# Learning What an Acidic, Loop-Rich Surface Asks of a Small Helical Binder

The target is an OmpA-like domain-containing protein from *Sphingomonas*, possibly only one domain of it. OmpA-like domains are best known for binding peptidoglycan in the bacterial cell envelope.

Target sequence: MPGEIAANPGATLSTIGFPQGGAGLSDEAKAALDRVAADPAVKSGRLVLRGHSDSEGDDAANRIMSRKRAEAVRDYLARKGLERSRMSVIALGETRPIAPNAKPDGSDDSAGRARNRRVEIELDRAP

The binder is a 71-residue minibinder made of four helices and the loops between them.

Starting design: QSLAKKALKALIKVLRDPSDKKNKKILEKYAELVKKSKDPEAQKIYKFIKRNRHVPGPKPDIEKMKKFMQQ

Folding the sequences together gives this model.
Amino acid sequence: MPGEIAANPGATLSTIGFPQGGAGLSDEAKAALDRVAADPAVKSGRLVLRGHSDSEGDDAANRIMSRKRAEAVRDYLARKGLERSRMSVIALGETRPIAPNAKPDGSDDSAGRARNRRVEIELDRAP
Amino acid sequence: QSLAKKALKALIKVLRDPSDKKNKKILEKYAELVKKSKDPEAQKIYKFIKRNRHVPGPKPDIEKMKKFMQQ
């Protein structure tokens, strides 16, 4: 296949992981965000930043943390030159896991919880 | 029956039929009740509910979940 398939609207450009209890951006996260900011498709589109948490802790606190994570991503991208008016934040808390928070017997699945602590960056090219 | 047992039954109903909005509302009600309870068994059930009520992967094993909660 020649190159990547460019710019499918609604496509996830990157997924940024986070440690439990934090919204700080690691060096790996910043490197991934630098690549997002440099992507020509991003210059002409709008971004949707979806924040997520794992299941541990209070529901309201988890929604707040998911917002803080998405805002940390938005703020970093803004410092790299992206317009804030082209970025929207959606805080989903623990409601949309991508991996199970529990094993089949209902006990804790820490690896799954780690995968859920994330921000998904979606490119939306529609005006 | 105890609040903790009622809450566990509500979770199991949601897990058996995730599309049923009535069951989800009932579970939310019991989740709030066990969240506020000072009973250690209710707090254990609350954490269990949070861990299990959004399931993107393999189907839960109801009998193993019941056994886990009896420990």

Every structure here is a computed model, and every effect on binding is a computer's forecast, not a laboratory measurement.

The binder sits on a patch built mostly from target loops, with one short helical stretch carrying Asp59 and Asn62. The patch is rich in acid: Glu56, Asp58, Asp59, Glu94, Asp105 and Asp108 all belong to it. Helix 3 of the binder meets it with a run of basic residues. Lys50 and Arg53 form salt bridges with the target's Asp59 and Glu94, while the side chains of Arg51 and Asn52 hydrogen-bond to the backbone of Gly106. Phe48 lies against that same glycine. From helix 2, Lys35 pairs with Asp58.

The loop after helix 3 places His54 and Pro56 along the target's 94–100 stretch, and the backbone of Asp61 hydrogen-bonds with the backbone of Pro104. Helix 4 finishes the contact, with Lys64 and Met65 by Asp105 and Phe68 by Ser107.

Each step below changes the best design so far, called the baseline. A mutation is carried forward only if the step improves on it.

## 1. What happens if Lys64 loses its side chain?

K64G, on helix 4, is predicted to be neutral, so the baseline keeps its lysine. Lys64 rests against the target's Asp105, and Gly64 only grazes it. Pro56 also loses its contact with Ile98. The likely inference is that this lysine's contact with Asp105 adds little here, even though the charges are opposite.

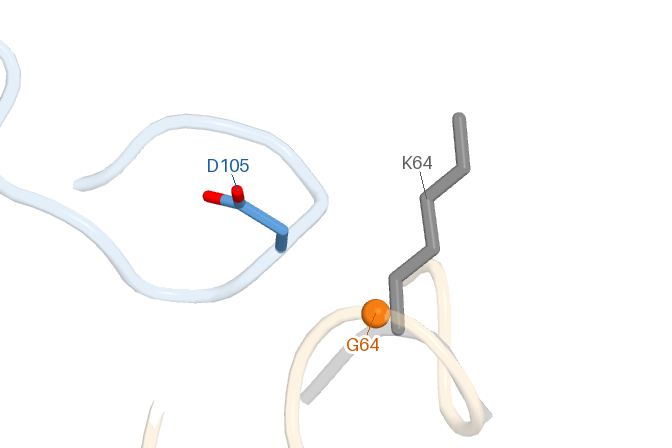
K64G on the binder, with the old residue in gray, the new one in orange and the target's Asp105 in blue. Throughout, dashed lines are the polar contacts of just the one model drawn; the text counts only contacts that most of the models share.

## 2. Can helix 3 take a histidine at 48 and an acid at 51?

The pair F48H + R51E is predicted to be strongly deleterious, and neither mutation is kept. In the baseline, Phe48 sits against Gly106, while Arg51 hydrogen-bonds to that glycine's backbone and lies along Asp108. With both changed, the model no longer places the binder with any confidence. A glutamate facing Asp108 probably brings repulsion, though the step cannot separate its effect from that of the histidine.

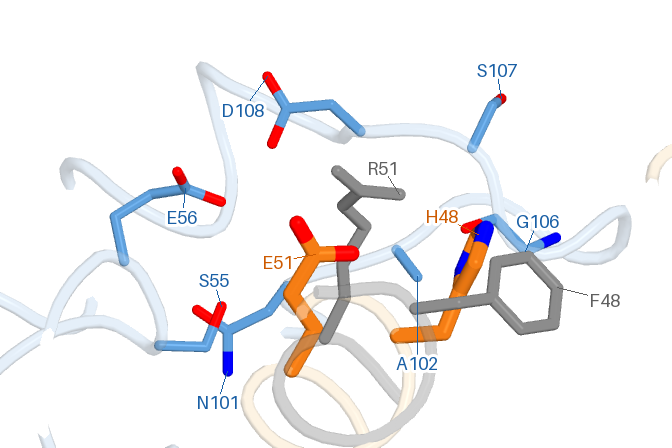
R51E and F48H laid onto the baseline's pose, near the target's Glu56, Gly106 and Asp108.

## 3. Do Lys35 and Arg53 need to stay basic?

Here K35H + R53W is predicted to be strongly deleterious, so both original residues remain. Lys35 on helix 2 had a salt bridge with Asp58, and Arg53 on helix 3 had salt bridges with Asp59 and Glu94. The variant gives no dependable binding pose. Tryptophan carries no charge to answer two acids, which is a plausible cause, but the two mutations are not tested apart.

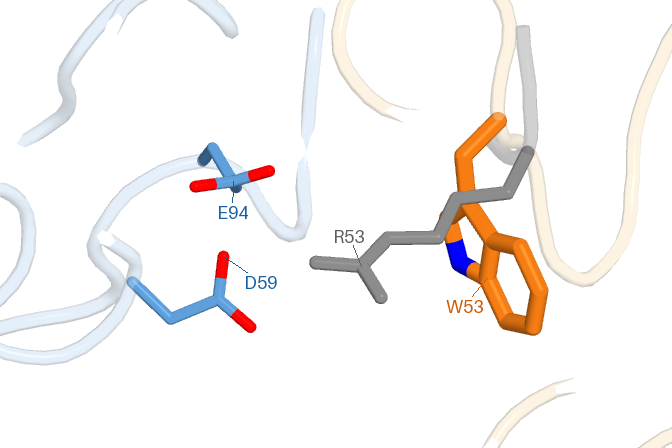
R53W laid onto the baseline's pose, beside the target's Asp59 and Glu94.

## 4. Is a proline needed at 56 when 64 is glycine?

P56A + K64G is predicted to be beneficial, and the baseline now carries both Ala56 and Gly64. Ala56, in the loop after helix 3, still lies against Pro97, Ile98 and Ala99 but gives up Pro100. Gly64 again only skims Asp105. Since K64G was neutral by itself in step 1, the gain points toward P56A. Perhaps the smaller residue settles more easily against this stretch, but the contacts themselves do not show why it should be better.

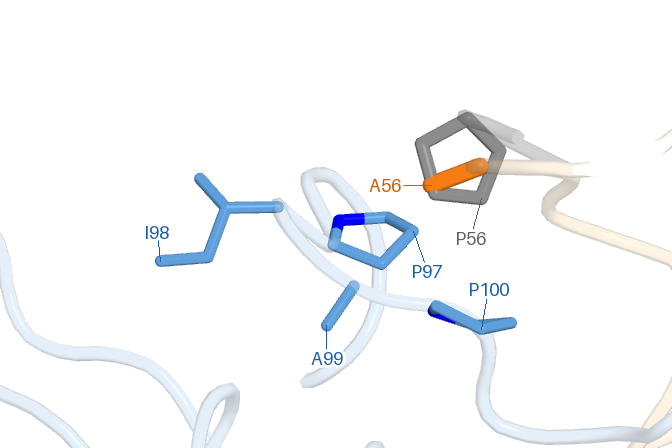
P56A beside the target's Pro97, Ile98, Ala99 and Pro100.

## 5. What does a hydroxyl add at position 68?

K25A + F68Y is predicted to be beneficial, and both mutations join the baseline. Residue 25, on helix 2, has no steady contact with the target before or after. On helix 4, Tyr68 keeps Phe68's place against Ser107. Tyrosine retains the aromatic ring and adds a polar group, which may suit a surface of serine and acids. The credit remains shared, as neither mutation is tried alone.

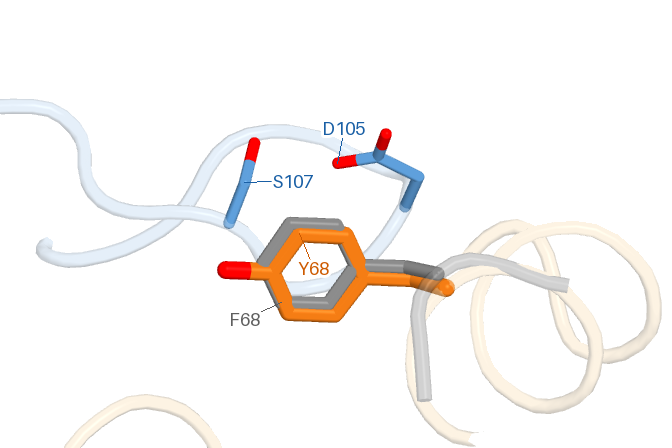
F68Y beside the target's Asp105 and Ser107.

## 6. Can four positions change together around helix 3?

The set Y46F + F48V + K59P + G64K is predicted to be beneficial, and all four enter the baseline, which returns lysine to position 64. Val48 still sits against Gly106, and Lys64 is back against Asp105. Tyr46 had only brushed Asp58, and Phe46 does not reach the target steadily. Position 59 merely grazes Pro104 either way.

Elsewhere, Arg51 gains contact with Asn101, and Tyr68 now meets Asp105 and Gly106. Against that, Asn52 loses its hydrogen bond to Gly106's backbone, and Arg53 loses its salt bridge with Glu94. The broader reach of Arg51 and Tyr68 may outweigh those losses, but no single mutation can claim the improvement.

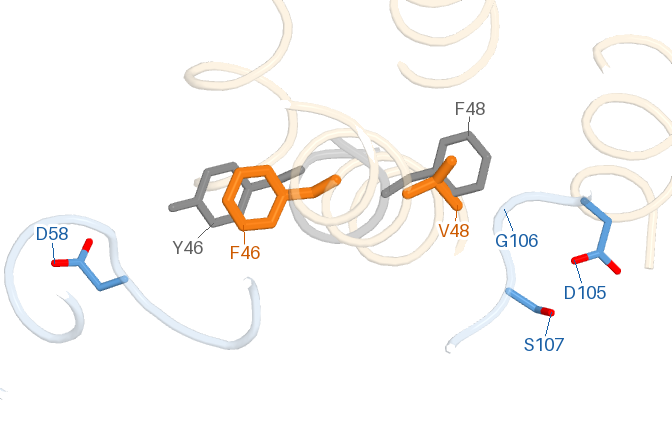
F48V and Y46F, with the target's Asp58, Asp105, Gly106 and Ser107.

## 7. Would an aromatic ring suit position 64?

K64F is predicted to be strongly deleterious, so Lys64 stays. The lysine lies against Asp105, whereas with phenylalanine the model loses confidence in the whole pose. Lost charge alone is a poor explanation, because glycine was tolerated here in step 1. A rigid, bulky ring may simply fit badly at this spot.

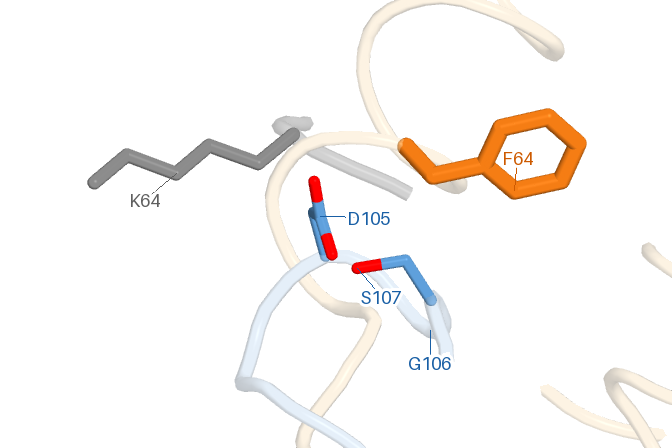
K64F laid onto the baseline's pose, near the target's Asp105, Gly106 and Ser107.

## 8. Does a change on helix 1 reach the interface?

K6Q is predicted to be neutral, and the baseline does not change. Neither Lys6 nor Gln6 makes a steady contact with the target. Exchanging a charged side chain for a polar one this far from the interface would be expected to matter little.

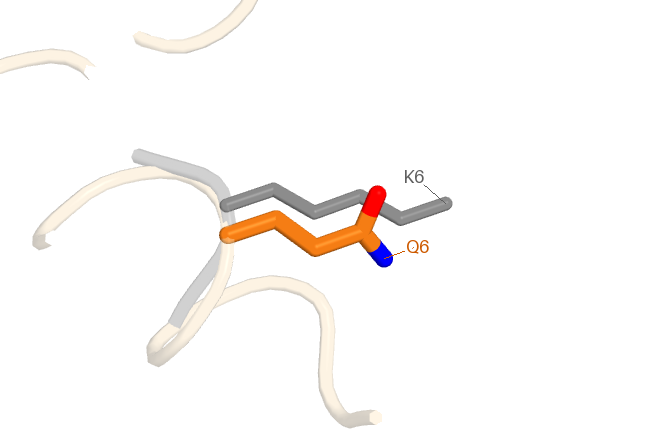
K6Q on helix 1, with no target residue close enough to be drawn.

## 9. What if positions 61 and 64 are both glutamate?

D61E + K64E is predicted to be strongly deleterious, and the baseline keeps Asp61 and Lys64. The contact map looks untouched: residue 61 still shares a backbone hydrogen bond with Pro104, and residue 64 still lies against Asp105. What differs is charge. Glu64 sets one acid against another, and repulsion is the likeliest reason, although D61E cannot be cleared of blame.

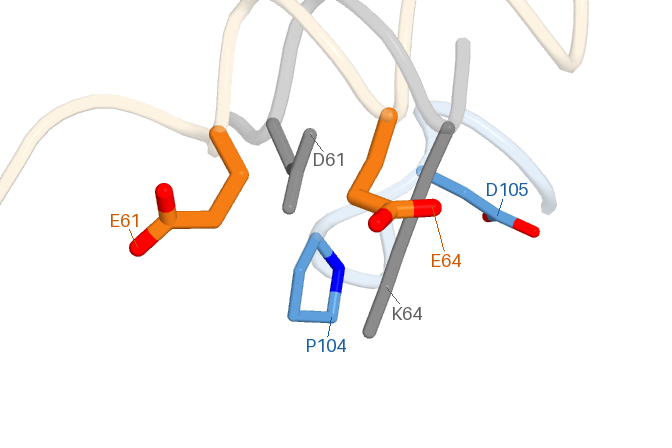
D61E and K64E beside the target's Pro104 and Asp105.

## 10. Is lysine a fair substitute for Arg53?

R53K is predicted to be neutral, so Arg53 remains by default. Both side chains form a salt bridge with Asp59. The natural inference is that a positive charge is enough at this place on helix 3, whichever of the two residues supplies it.

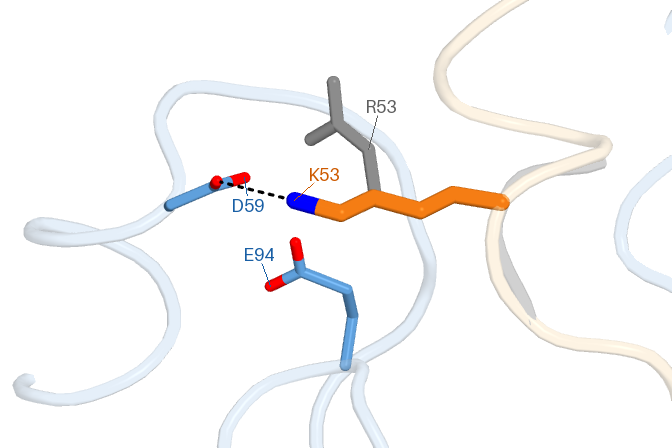
R53K beside the target's Asp59 and Glu94.

## 11. Can Asn52 become greasy?

N52L is predicted to be beneficial, and Leu52 enters the baseline. By this stage Asn52 no longer hydrogen-bonds to the target and only skims Ala102 and Gly106, so there is little polar contact to lose. Leu52 itself just touches Ala102.

Nearby, Lys50 gains a hydrogen bond to the backbone of Ser55, while Lys35 loses its salt bridge with Asp58. These mixed changes do not clearly explain the improvement.

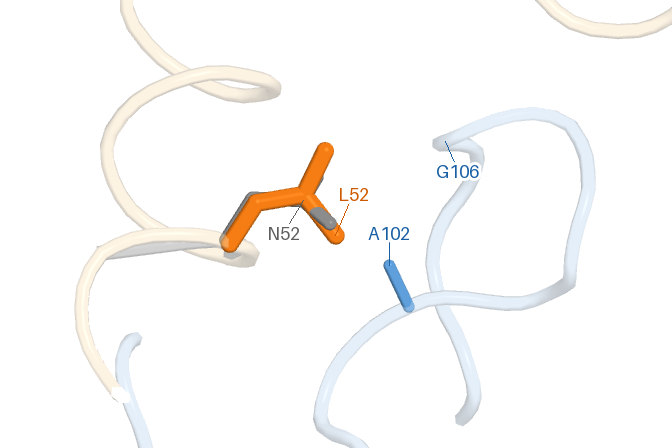
N52L beside the target's Ala102 and Gly106.

## 12. What if Arg51 and Tyr68 both change character?

R51L + Y68D is predicted to be strongly deleterious, leaving the baseline as it was. Arg51 now pairs with Glu56, hydrogen-bonds to Gly106's backbone, and lies against Asn101, Ala102, Ser107 and Asp108. Tyr68 covers Asp105, Gly106 and Ser107. The variant has no trustworthy pose. Leucine cannot answer Glu56's charge, and an aspartate near Asp105 invites repulsion, so either mutation could contribute.

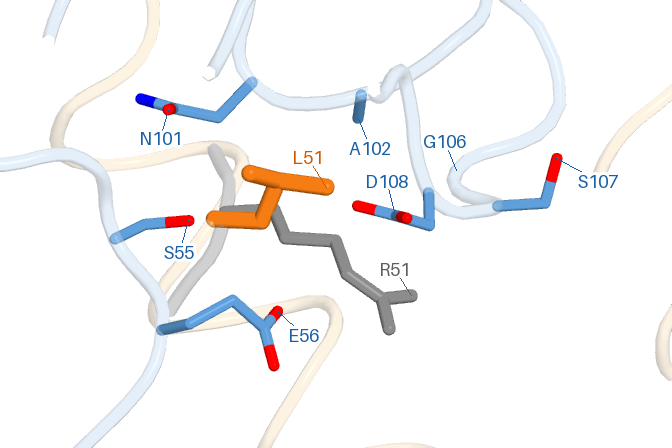
R51L laid onto the baseline's pose, near the target's Glu56, Asn101, Gly106 and Asp108.

## 13. Can small polar residues replace the contacts around Gly106?

The four mutations V48N + R51Q + V55S + Y68Q are predicted to be strongly deleterious together, and none is retained. Val48 and Tyr68 had rested against Gly106, Arg51 had hydrogen-bonded to its backbone, and Val55 had only grazed Pro97. No reliable placement survives. Glutamine is polar but uncharged, so it cannot replace arginine's salt bridge with Glu56. That is one likely factor among four.

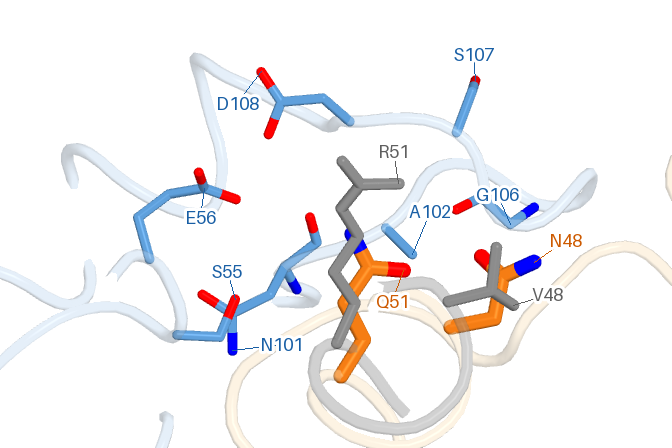
R51Q and V48N laid onto the baseline's pose, near the target's Glu56, Asn101, Gly106 and Asp108.

## 14. How do His54 and its neighbors respond to new side chains?

R53W + H54N + P60R + Y68N is predicted to be strongly deleterious, and the baseline stands. His54 had lain across Glu94, Thr95 and Pro97, and Tyr68 had covered Asp105, Gly106 and Ser107. Arg53 and Pro60 had only light contact, with Asp59 and Pro104. The pose becomes unreliable. Losing two aromatic side chains at once is a reasonable suspect, but the step does not single out a culprit.

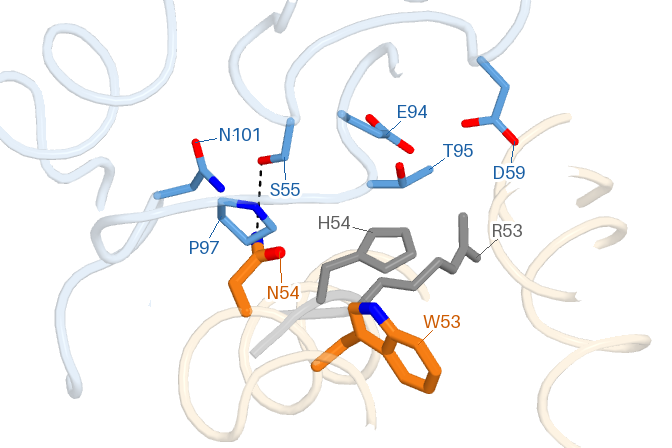
H54N and R53W near the target's Asp59, Glu94, Thr95 and Pro97.

## 15. What if Lys50 loses its charge while three contacts change with it?

K50A + A56Q + D61E + K64N is predicted to be strongly deleterious, and all four are dropped. Lys50 had formed salt bridges with Asp59 and Glu94 and hydrogen bonds to the backbones of Ser55 and Gly57. Ala56 had rested on Pro97 and Ala99, residue 61 on Pro104, and Lys64 on Asp105. None of this is placed confidently in the variant. Alanine can make neither the salt bridges nor the side-chain hydrogen bonds, which probably hurts, though the other three changes may also count.

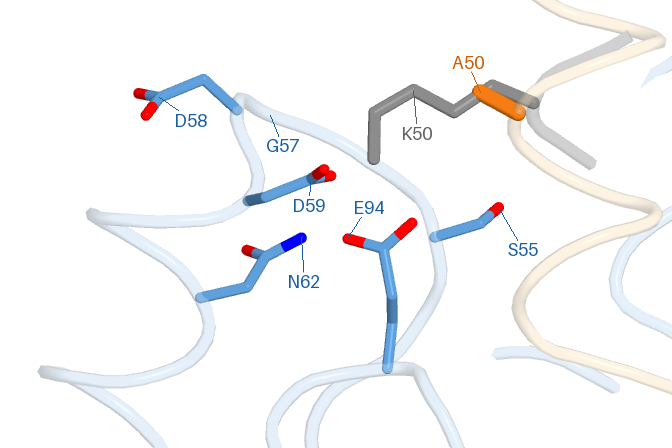
K50A laid onto the baseline's pose, near the target's Ser55, Gly57, Asp59 and Glu94.

## 16. Does proline fit again at position 56?

K22E + A56P is predicted to be strongly deleterious, so Lys22 and Ala56 stay. Residue 22 on helix 2 has no steady target contact in either version. Pro56 holds on to Pro97 and Ala99 and even regains Ile98. The contacts therefore do not explain the drop, and the two mutations cannot be told apart. It does at least agree with step 4, where alanine at 56 was part of an improvement.

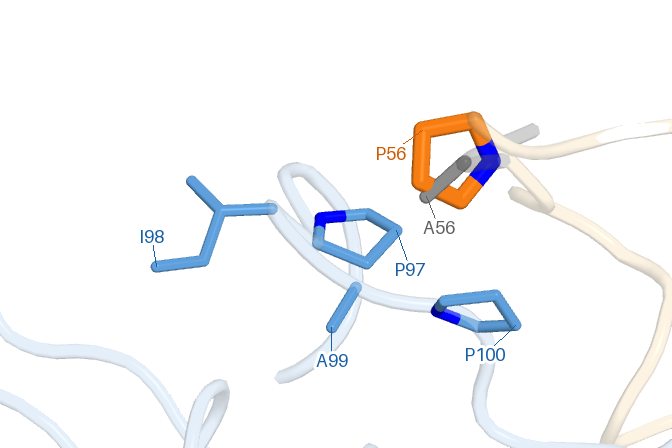
A56P beside the target's Pro97, Ile98, Ala99 and Pro100.

## 17. Can position 64 be aliphatic?

K64L is predicted to be neutral, and lysine is retained. Leu64 still lies against Asp105, though Lys50 loses its hydrogen bond to Ser55's backbone. As with glycine in step 1, removing the positive charge costs nothing noticeable, which suggests that the charge is not essential here.

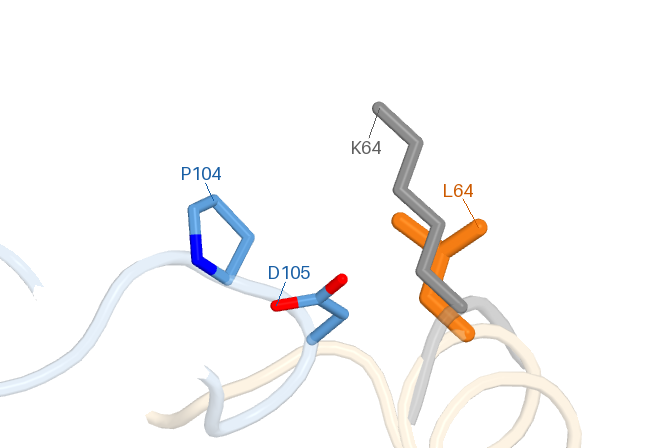
K64L beside the target's Pro104 and Asp105.

## 18. Is asparagine enough at position 51?

R51N, tested alone, is predicted to be strongly deleterious, so Arg51 stays. Asn51 is far from idle: it hydrogen-bonds to Ser55, Asp108, Arg113 and the backbone of Gly106, and touches Asn101 and Ala102. But the salt bridge with Glu56 is gone, as is Tyr68's contact with Gly106. A shorter, neutral side chain probably cannot make up for arginine's charge and reach.

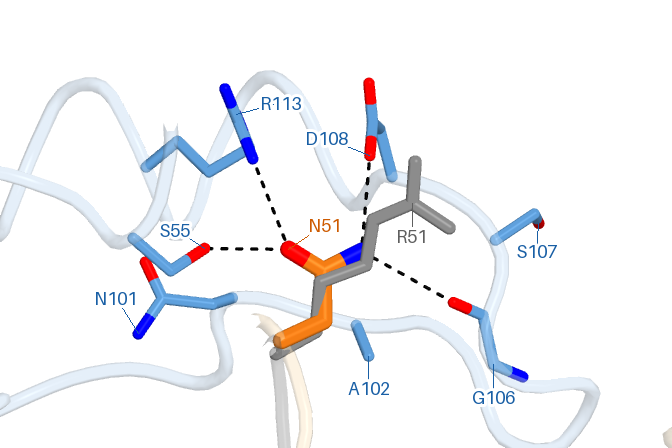
R51N near the target's Ser55, Asn101, Gly106, Asp108 and Arg113.

## Where the design ends up

The best design is the baseline from step 11. It differs from the start by K25A, Y46F, F48V, N52L, P56A, K59P and F68Y, and its predicted binding is far better.

Final design: QSLAKKALKALIKVLRDPSDKKNKAILEKYAELVKKSKDPEAQKIFKVIKRLRHVAGPPPDIEKMKKYMQQ

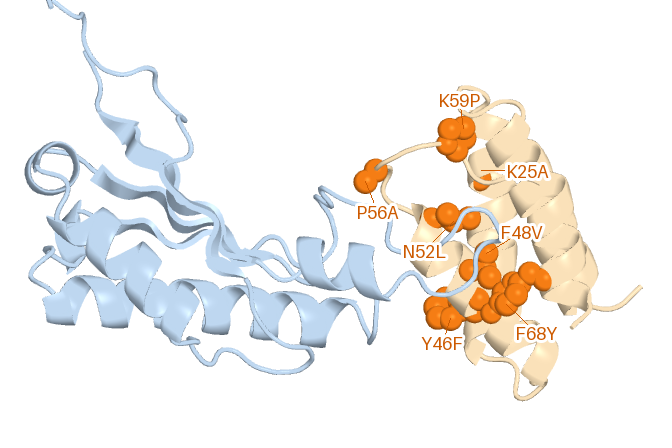
The whole final complex, with the target in pale blue, the binder in pale orange and the side chains that differ from the start as orange spheres.

## What this target wants from a binder

The predictions favor a basic helix 3 against the acidic patch. Arg51 is the clearest case: asparagine fails there alone, and glutamate, leucine and glutamine all appear in failed combinations. The position seems to want arginine's length and charge together. Lys50 reaches Asp59 and Glu94 and looks valuable, though its only replacement came with three others. At 53, lysine serves as well as arginine, while tryptophan appears only in failed groups.

Around Gly106, the predictions favor a compact hydrophobic residue at 48 and tyrosine at 68. Polar or acidic replacements at these places always fail, but always in company. Near Pro97, alanine at 56 looks preferable to proline, and His54 is worth keeping, both with some doubt. Asp61 is best left alone: glutamate there appears in two failures, neither of which isolates it.

Position 64 is more forgiving. Lysine, leucine and glycine all pass, phenylalanine does not, and glutamate beside Asp105 is a poor bet. The broad warning is to avoid adding acids against this acidic surface. The subtler one is that keeping a contact does not guarantee keeping the predicted binding, as steps 9 and 16 show.